An antibody Fv against a DUF1902 domain-containing protein

A glutamate near the start of a helix was the most distinctive residue of this site, flanked by two more glutamates and followed by a stretch rich in leucine and alanine. It belonged to a DUF1902 domain-containing protein from Alphaproteobacteria, and the binder was an antibody Fv. All structures and outcomes described here were computed, and none was confirmed by experiment.

Target sequence: MTYEVQQFTICDGWVNTWTVHHEDGSSAPETFPTEEEALAALAEFLSEIEEEIAAGQRDEDEGYTSDEFRIAKAGAP

Starting binder, heavy and light variable domains: VH: QVQLVQSGAEVKKPGSSVKVSCKASGYNLKSDIIHWVRQAPGQGLEWIGYILLILDKTEYNQKFKDKATITADESTNTAYMELSSLRSEDTAVYYCARYTLTPWYWGQGTLVTVSS VL: DIQMTQSPSTLSASVGDRVTITCSASSSIYEVHWYQQKPGKAPKLLIYTTSNLESGVPARFSGSGSGTEFTLTISSLQPDDFATYYCHQTDETPTTFGQGTKVEVK

Backbone model:
């Protein structure tokens, strides 16, 4: 059983928008073996965005809010 | 050097409340998962819940959802757990622990004793 | 919810013994973590992600397993190893611990 970070989209609802790119040129949705790892990955992502905004490297309107995301078992609607 | 330092032991009467603190040093706890775990005398470990400030998220073990309230203060880099309506069976050592990507790092524990 | 069941609950052993502690999960999980706890102390991590030895932990400790069955092994028990051991799953909430295995002097 794997877990993923899902983002809410208007057209498709909750979908995994995170992608792993492989050396052979293929790509796949990013997944995590445990819920805790997925949760920590989301926290790290949001922390990096906050740091970029605080440093002036990203506009505040290009940020994200936590309610746009959820942790789900991979492939769940 | 990363440390979690918890507040000192408490002796409380039944029906009262207690607030245990867990202060992080050496890093900012905003993006850490901060767990709370209890251990009654001679017993095993029970997970109470966690807080993750950057997500504005708390999650509780259903057993403790009406007993424990977990909060945190980013400005003091401190997590808190408040226990309400204390009873003698709430006597335990209460631990905080952090997770980011690697195994849990534990505070030293806070003994809460509930007696008349 | 995922239950973690340790076996045995208590183990009497002598210095030099090989000790094996088993942890069974009620459903398949990716990994377990193992902790040692001595009276009056917080749990100390020994093994994370099933088989990785935490820094500073003696090489006589090892972990293995997959699915629903996981083991902690102490190859040659030392006096410092008399303690209680817990397995721990973090696959999903509520995160759960085994009930503990007390390793005591025979």

Numbering runs sequentially along each chain, without an antibody scheme, and binder residues are marked heavy or light. In the starting model, that glutamate, target E36, formed hydrogen bonds with heavy H35 and heavy W104. Heavy CDR-H2 lay along the helix from target L39 to E50, while the light chain met target Y3 and the segment from P33 to E36. This design served as the first lead.

When heavy Y99→F was introduced in round 1, the complex was predicted to be weaker. The CDR-H3 tyrosine had rested against target E36 and A40, whereas phenylalanine only grazed E36, and the hydrogen bond from heavy W104 to E36 disappeared. The two side chains differ by a single hydroxyl, which may have helped seat the ring beside the charged glutamate.

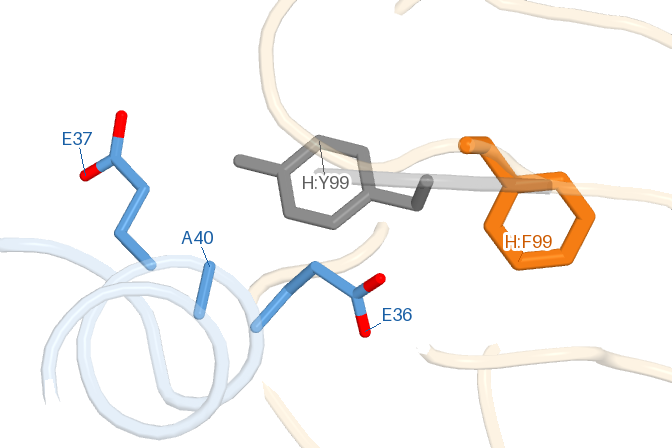
Heavy Y99→F near target E36, E37 and A40, with the old side chain in gray, the new one in orange and target residues in blue. Each close-up shows one of several predicted models, with close polar atoms joined by dashes; the description keeps to bonds found in a majority of the models.

Under heavy L52→Y in round 2, predicted affinity fell sharply. This CDR-H2 leucine had lain against target L39 and A43, one helical turn apart. The variant could not be placed reliably on the target, so its contacts were unknown. A long, rigid ring may have been too much for the space that leucine filled.

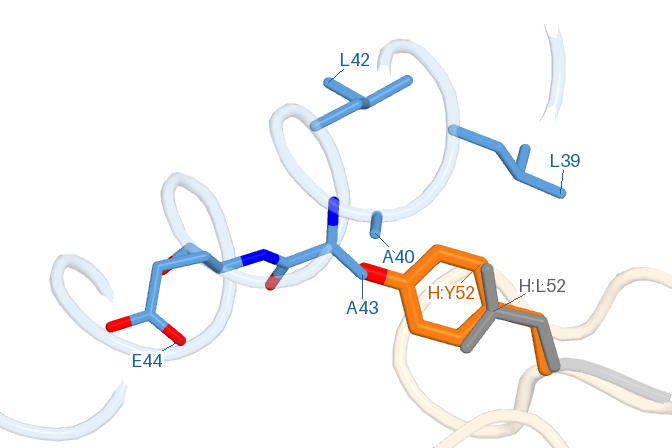
Heavy L52→Y, laid onto the earlier design's pose, with target L39, A40, L42, A43 and E44.

Round 3 brought heavy K30→N, and the modelled interface was likely worse than that of the current lead. The CDR-H1 lysine had formed a salt bridge with target E50 at the far end of the helical patch. Asparagine is shorter and neutral and could not reproduce that pairing, a plausible cause of the loss, although the model settled on no dependable binding arrangement.

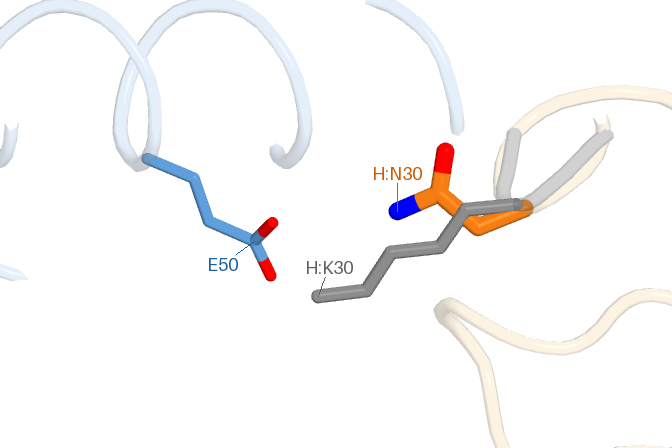
Heavy K30→N beside target E50.

For the heavy Y50→N variant of round 4, predicted binding probably deteriorated. The tyrosine ring in CDR-H2 had covered part of target L39. The variant's position on the target was uncertain, but a small polar amide would be expected to shield a leucine less well than a broad aromatic face.

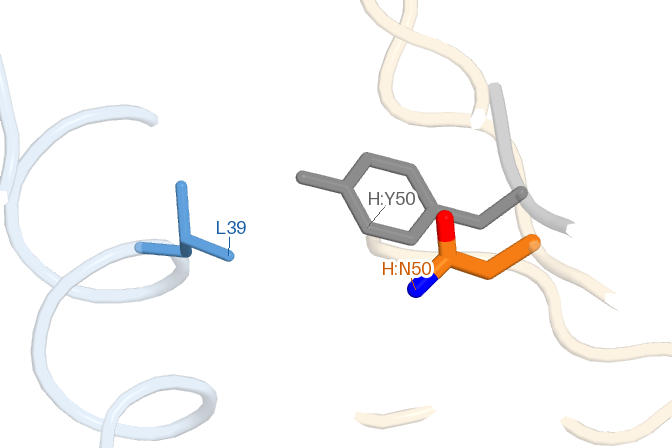
Heavy Y50→N beside target L39.

When heavy L52→Y + heavy L55→K were introduced in round 5, the computed complex was far weaker. Heavy L52 had contacted target L39 and A43, while heavy L55 had nestled among target L39, L42, L46 and S66 and made a backbone hydrogen bond to S66. No trustworthy model of the new contacts emerged. Placing a charge among leucines is usually costly, but the tyrosine had already caused a large drop alone, so the effect of the lysine could not be separated.

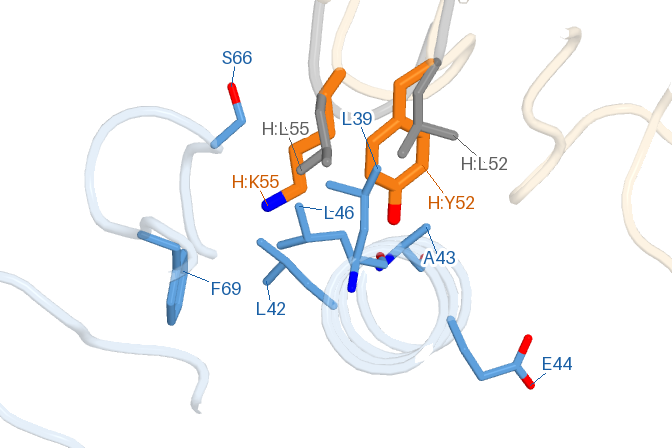
Heavy L52→Y + heavy L55→K, laid onto the earlier design's pose, with target L39, L42, A43, L46 and S66 among the residues drawn.

Under heavy L101→K + light T90→N in round 6, predicted affinity went up, and this variant became the current lead. Light T90 in CDR-L3 had simply leaned on target E36; asparagine kept that contact and added a hydrogen bond, as suits an amide facing a carboxylate. Heavy L101 had scarcely reached target A40, and the lysine found no consistent partner in this model, though its charge complemented the acidic surroundings. Neither substitution was tried alone, so the gain belonged to the pair.

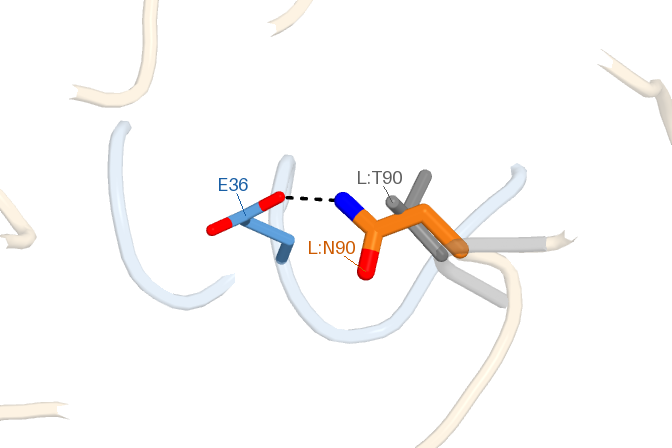
Light T90→N beside target E36.

With light Y30→N in round 7, the modelled interface was likely better than that of the current lead, and the substitution was carried forward. The CDR-L1 tyrosine had rested on target P33. Asparagine instead formed hydrogen bonds to the backbone of target M1 and P33, and an unfavorable approach between light E31 and target E37, both negative, disappeared. Loops often expose unpaired backbone groups, which may explain why a small amide served better than a ring here.

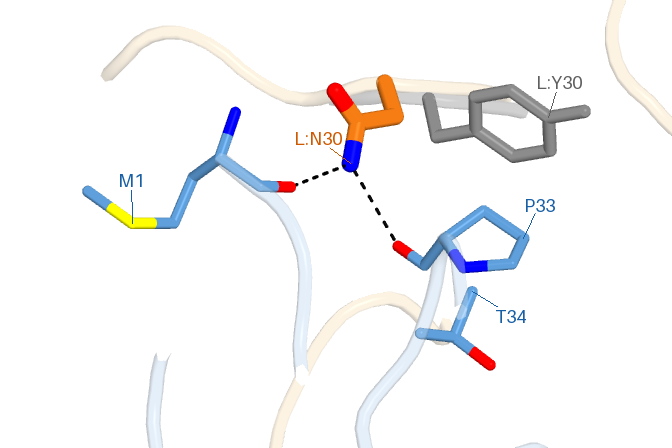
Light Y30→N with target M1, P33 and T34.

For the heavy L52→F + light E92→W variant of round 8, predicted binding deteriorated greatly. The substitutions replaced the leucine facing target L39 and A43 and the glutamate hydrogen-bonded to target Y3, and the resulting complex could not be modelled with confidence. Every variant with a ring at heavy 52 had now fared very poorly, consistent with limited room there, but the tryptophan could also have contributed.

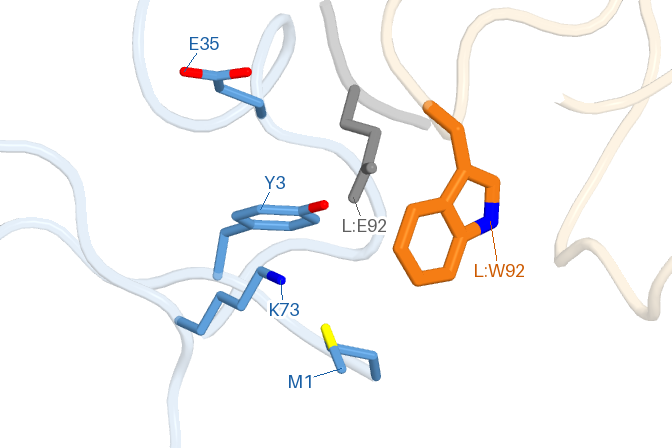
Light E92→W with target M1, Y3, E35 and K73.

When heavy I33→L was introduced in round 9, the complex was predicted to be weaker. Leucine touched the same target residues as the CDR-H1 isoleucine had: E36, L39 and A40. The differences lay elsewhere. Heavy L55 lost contact with target L39 and L46, light E92 lost its hydrogen bond to target Y3, and heavy K57 moved against L39. Shifting the branch point of the side chain seemingly altered how the whole binder sat on the helix.

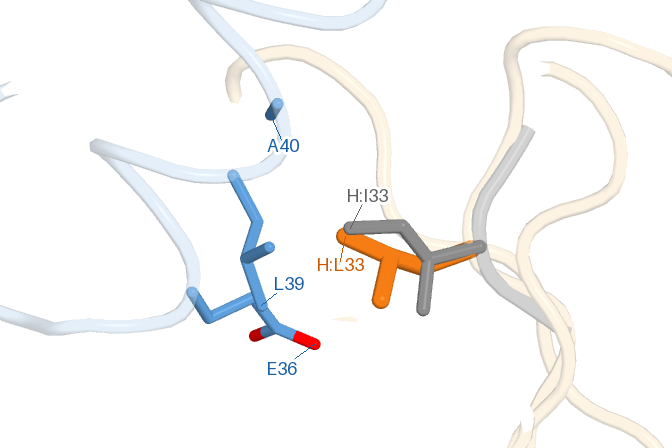
Heavy I33→L with target E36, L39 and A40.

Under light E31→P + light T93→P in round 10, predicted affinity went down. Light E31 had touched target T34, and its replacement made no lasting contact. Light T93 had formed a backbone hydrogen bond with target E35, whereas proline, which lacks an amide hydrogen, merely lay against that residue. Light N30 also lost its bond to target M1, and heavy L55 left target L39 and L46 as heavy K57 reached L39. Either proline may have distorted its loop, and their shares remained unknown.

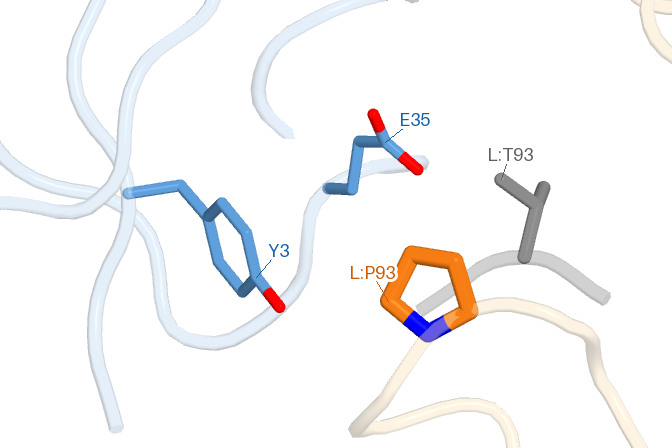
Light T93→P with target Y3 and E35.

With heavy Y50→S in round 11, the modelled interface was likely poorer than that of the current lead. Serine did not maintain the tyrosine's contact with target L39. Heavy K57 moved against that leucine, and heavy E59 came close to the like-charged target E35. Together with the asparagine of round 4, this suggested that a small polar residue at heavy 50 left too much of target L39 uncovered.

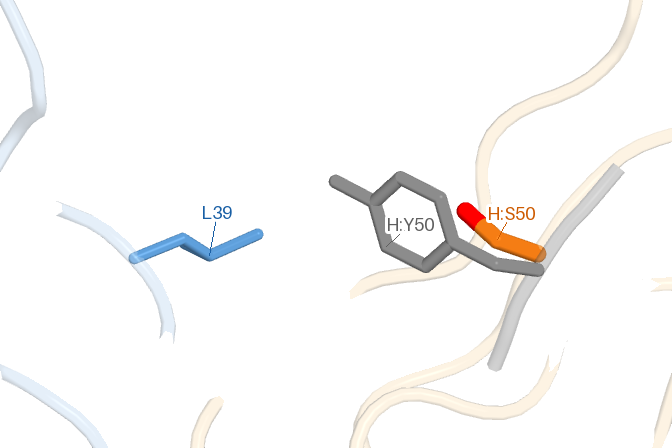
Heavy Y50→S beside target L39.

For the heavy I33→Y variant of round 12, binding was predicted to deteriorate severely. The isoleucine had fitted among target E36, L39 and A40, and with tyrosine no reliable placement was found. Since even the isomeric leucine had cost something, the position appeared sensitive to shape, and the much larger ring probably crowded the helix.

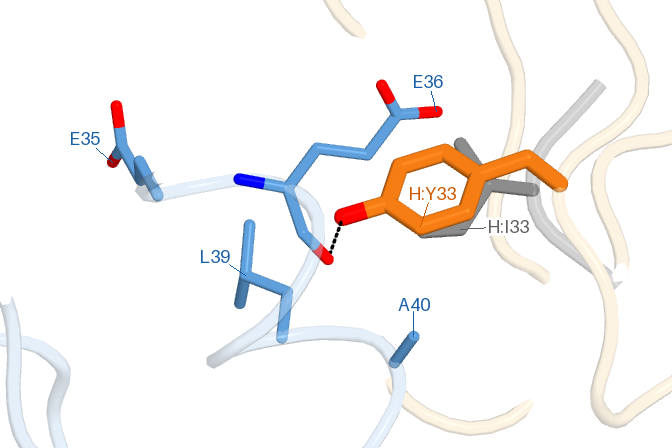
Heavy I33→Y with target E35, E36, L39 and A40.

When heavy W104→N was introduced in round 13, the computed complex was much weaker. The CDR-H3 tryptophan had donated a hydrogen bond to target E36, and asparagine made no stable contact with the target. Heavy T100 took up a hydrogen bond to E36 and heavy K57 reached target L39, but heavy Y99 lost both target E36 and A40, and heavy I33 lost A40. The indole probably both delivered a donor at the right distance and braced its neighbors.

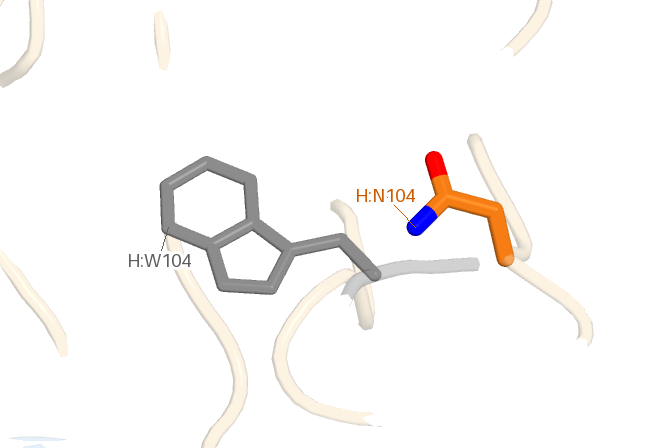
Heavy W104→N, with the old binder laid onto the new pose and no target residue close enough to be drawn.

Under heavy L55→T in round 14, predicted affinity dropped steeply. Leucine had reached target L39, L42, L46 and S66, while threonine retained only S66. Light E31 also returned to the vicinity of the like-charged target E37. The shorter, more polar side chain apparently could not fill the hollow among the three target leucines.

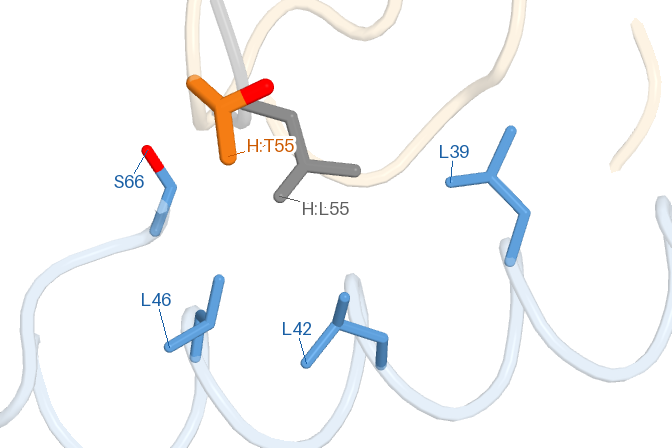
Heavy L55→T with target L39, L42, L46 and S66.

With heavy I54→L + light D91→E in round 15, the modelled interface was likely about equal to that of the current lead, which was retained. Heavy L54 kept the isoleucine's contacts with target A43, L46 and S47 but lost E50. Light E91 preserved the aspartate's backbone-to-backbone hydrogen bond with target E35, and added a hydrogen bond to target Y3 and contacts with Y3 and T34. Light E92 also came against target E35, while heavy K57 gained and heavy L55 lost contact with target L39. Gains and losses may have cancelled, or both substitutions may have mattered little.

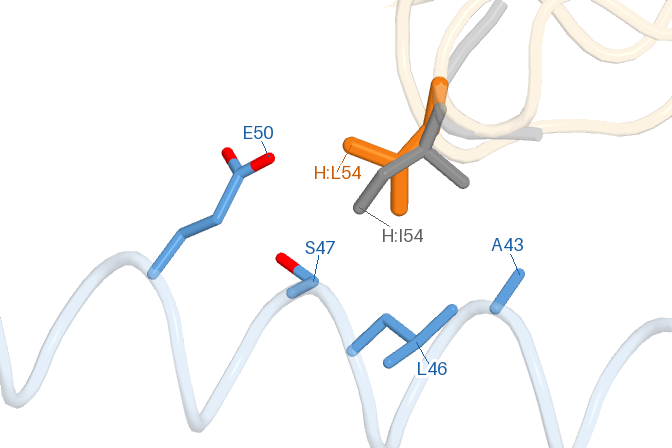
Heavy I54→L with target A43, L46, S47 and E50.

For the light D91→Q variant of round 16, predicted binding probably improved, and it became the current lead. Glutamine retained the backbone bond with target E35, formed a hydrogen bond to target Y3 and lay against Y3 and T34. Light E92 gained closer contact with Y3 too. Glutamate had made the same contacts from light 91, so the extra length likely supplied the reach. A neutral amide might better suit this acidic neighborhood, but the accompanying heavy substitution in round 15 prevented a clean comparison.

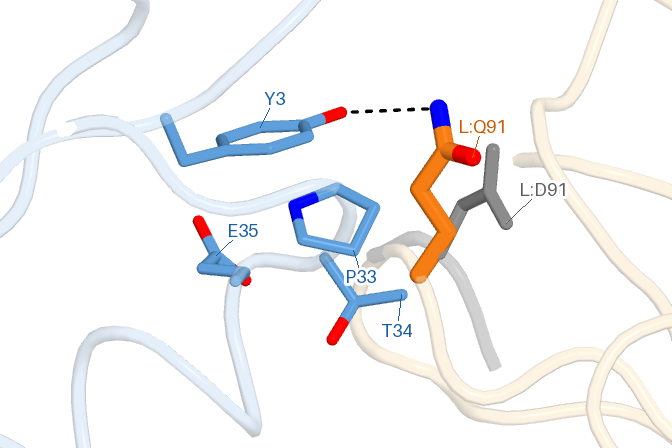
Light D91→Q with target Y3, P33, T34 and E35.

The best design overall carried heavy L101→K + light Y30→N + light T90→N + light D91→Q. It was predicted to bind far better than the starting Fv, and its interface was modelled with confidence. In this model heavy K101 formed a salt bridge with target E37, a contact not seen when the lysine first entered.

Final binder sequence: VH: QVQLVQSGAEVKKPGSSVKVSCKASGYNLKSDIIHWVRQAPGQGLEWIGYILLILDKTEYNQKFKDKATITADESTNTAYMELSSLRSEDTAVYYCARYTKTPWYWGQGTLVTVSS VL: DIQMTQSPSTLSASVGDRVTITCSASSSINEVHWYQQKPGKAPKLLIYTTSNLESGVPARFSGSGSGTEFTLTISSLQPDDFATYYCHQNQETPTTFGQGTKVEVK

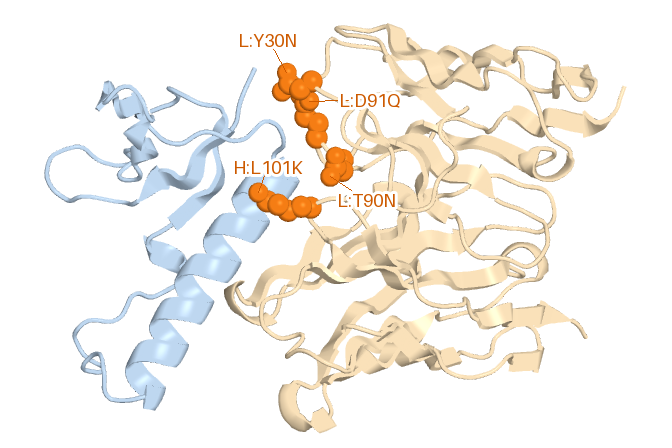
The whole final complex, with the target in pale blue, the binder in pale orange and the side chains that differ from the start as orange spheres.

Against this target, the predictions favored closely fitted nonpolar side chains along the helix: isoleucine at heavy 33, leucine at heavy 52 and 55, and the tyrosine ring at heavy 50 over target L39. Around target E36 they favored hydrogen-bond donors, chiefly heavy W104, accompanied by heavy H35 and light N90, with tyrosine alongside at heavy 99. Lysine suited heavy 30 opposite target E50, and apparently heavy 101 opposite E37, although that lysine and light N90 were only tested together. Neutral amides at light 30 and 91 suited the target's loop backbone and Y3. The predictions disfavored rings at heavy 33 and 52, small polar replacements at heavy 50, 55 and 104, loss of the charge at heavy 30, and the pair of prolines at light 31 and 93.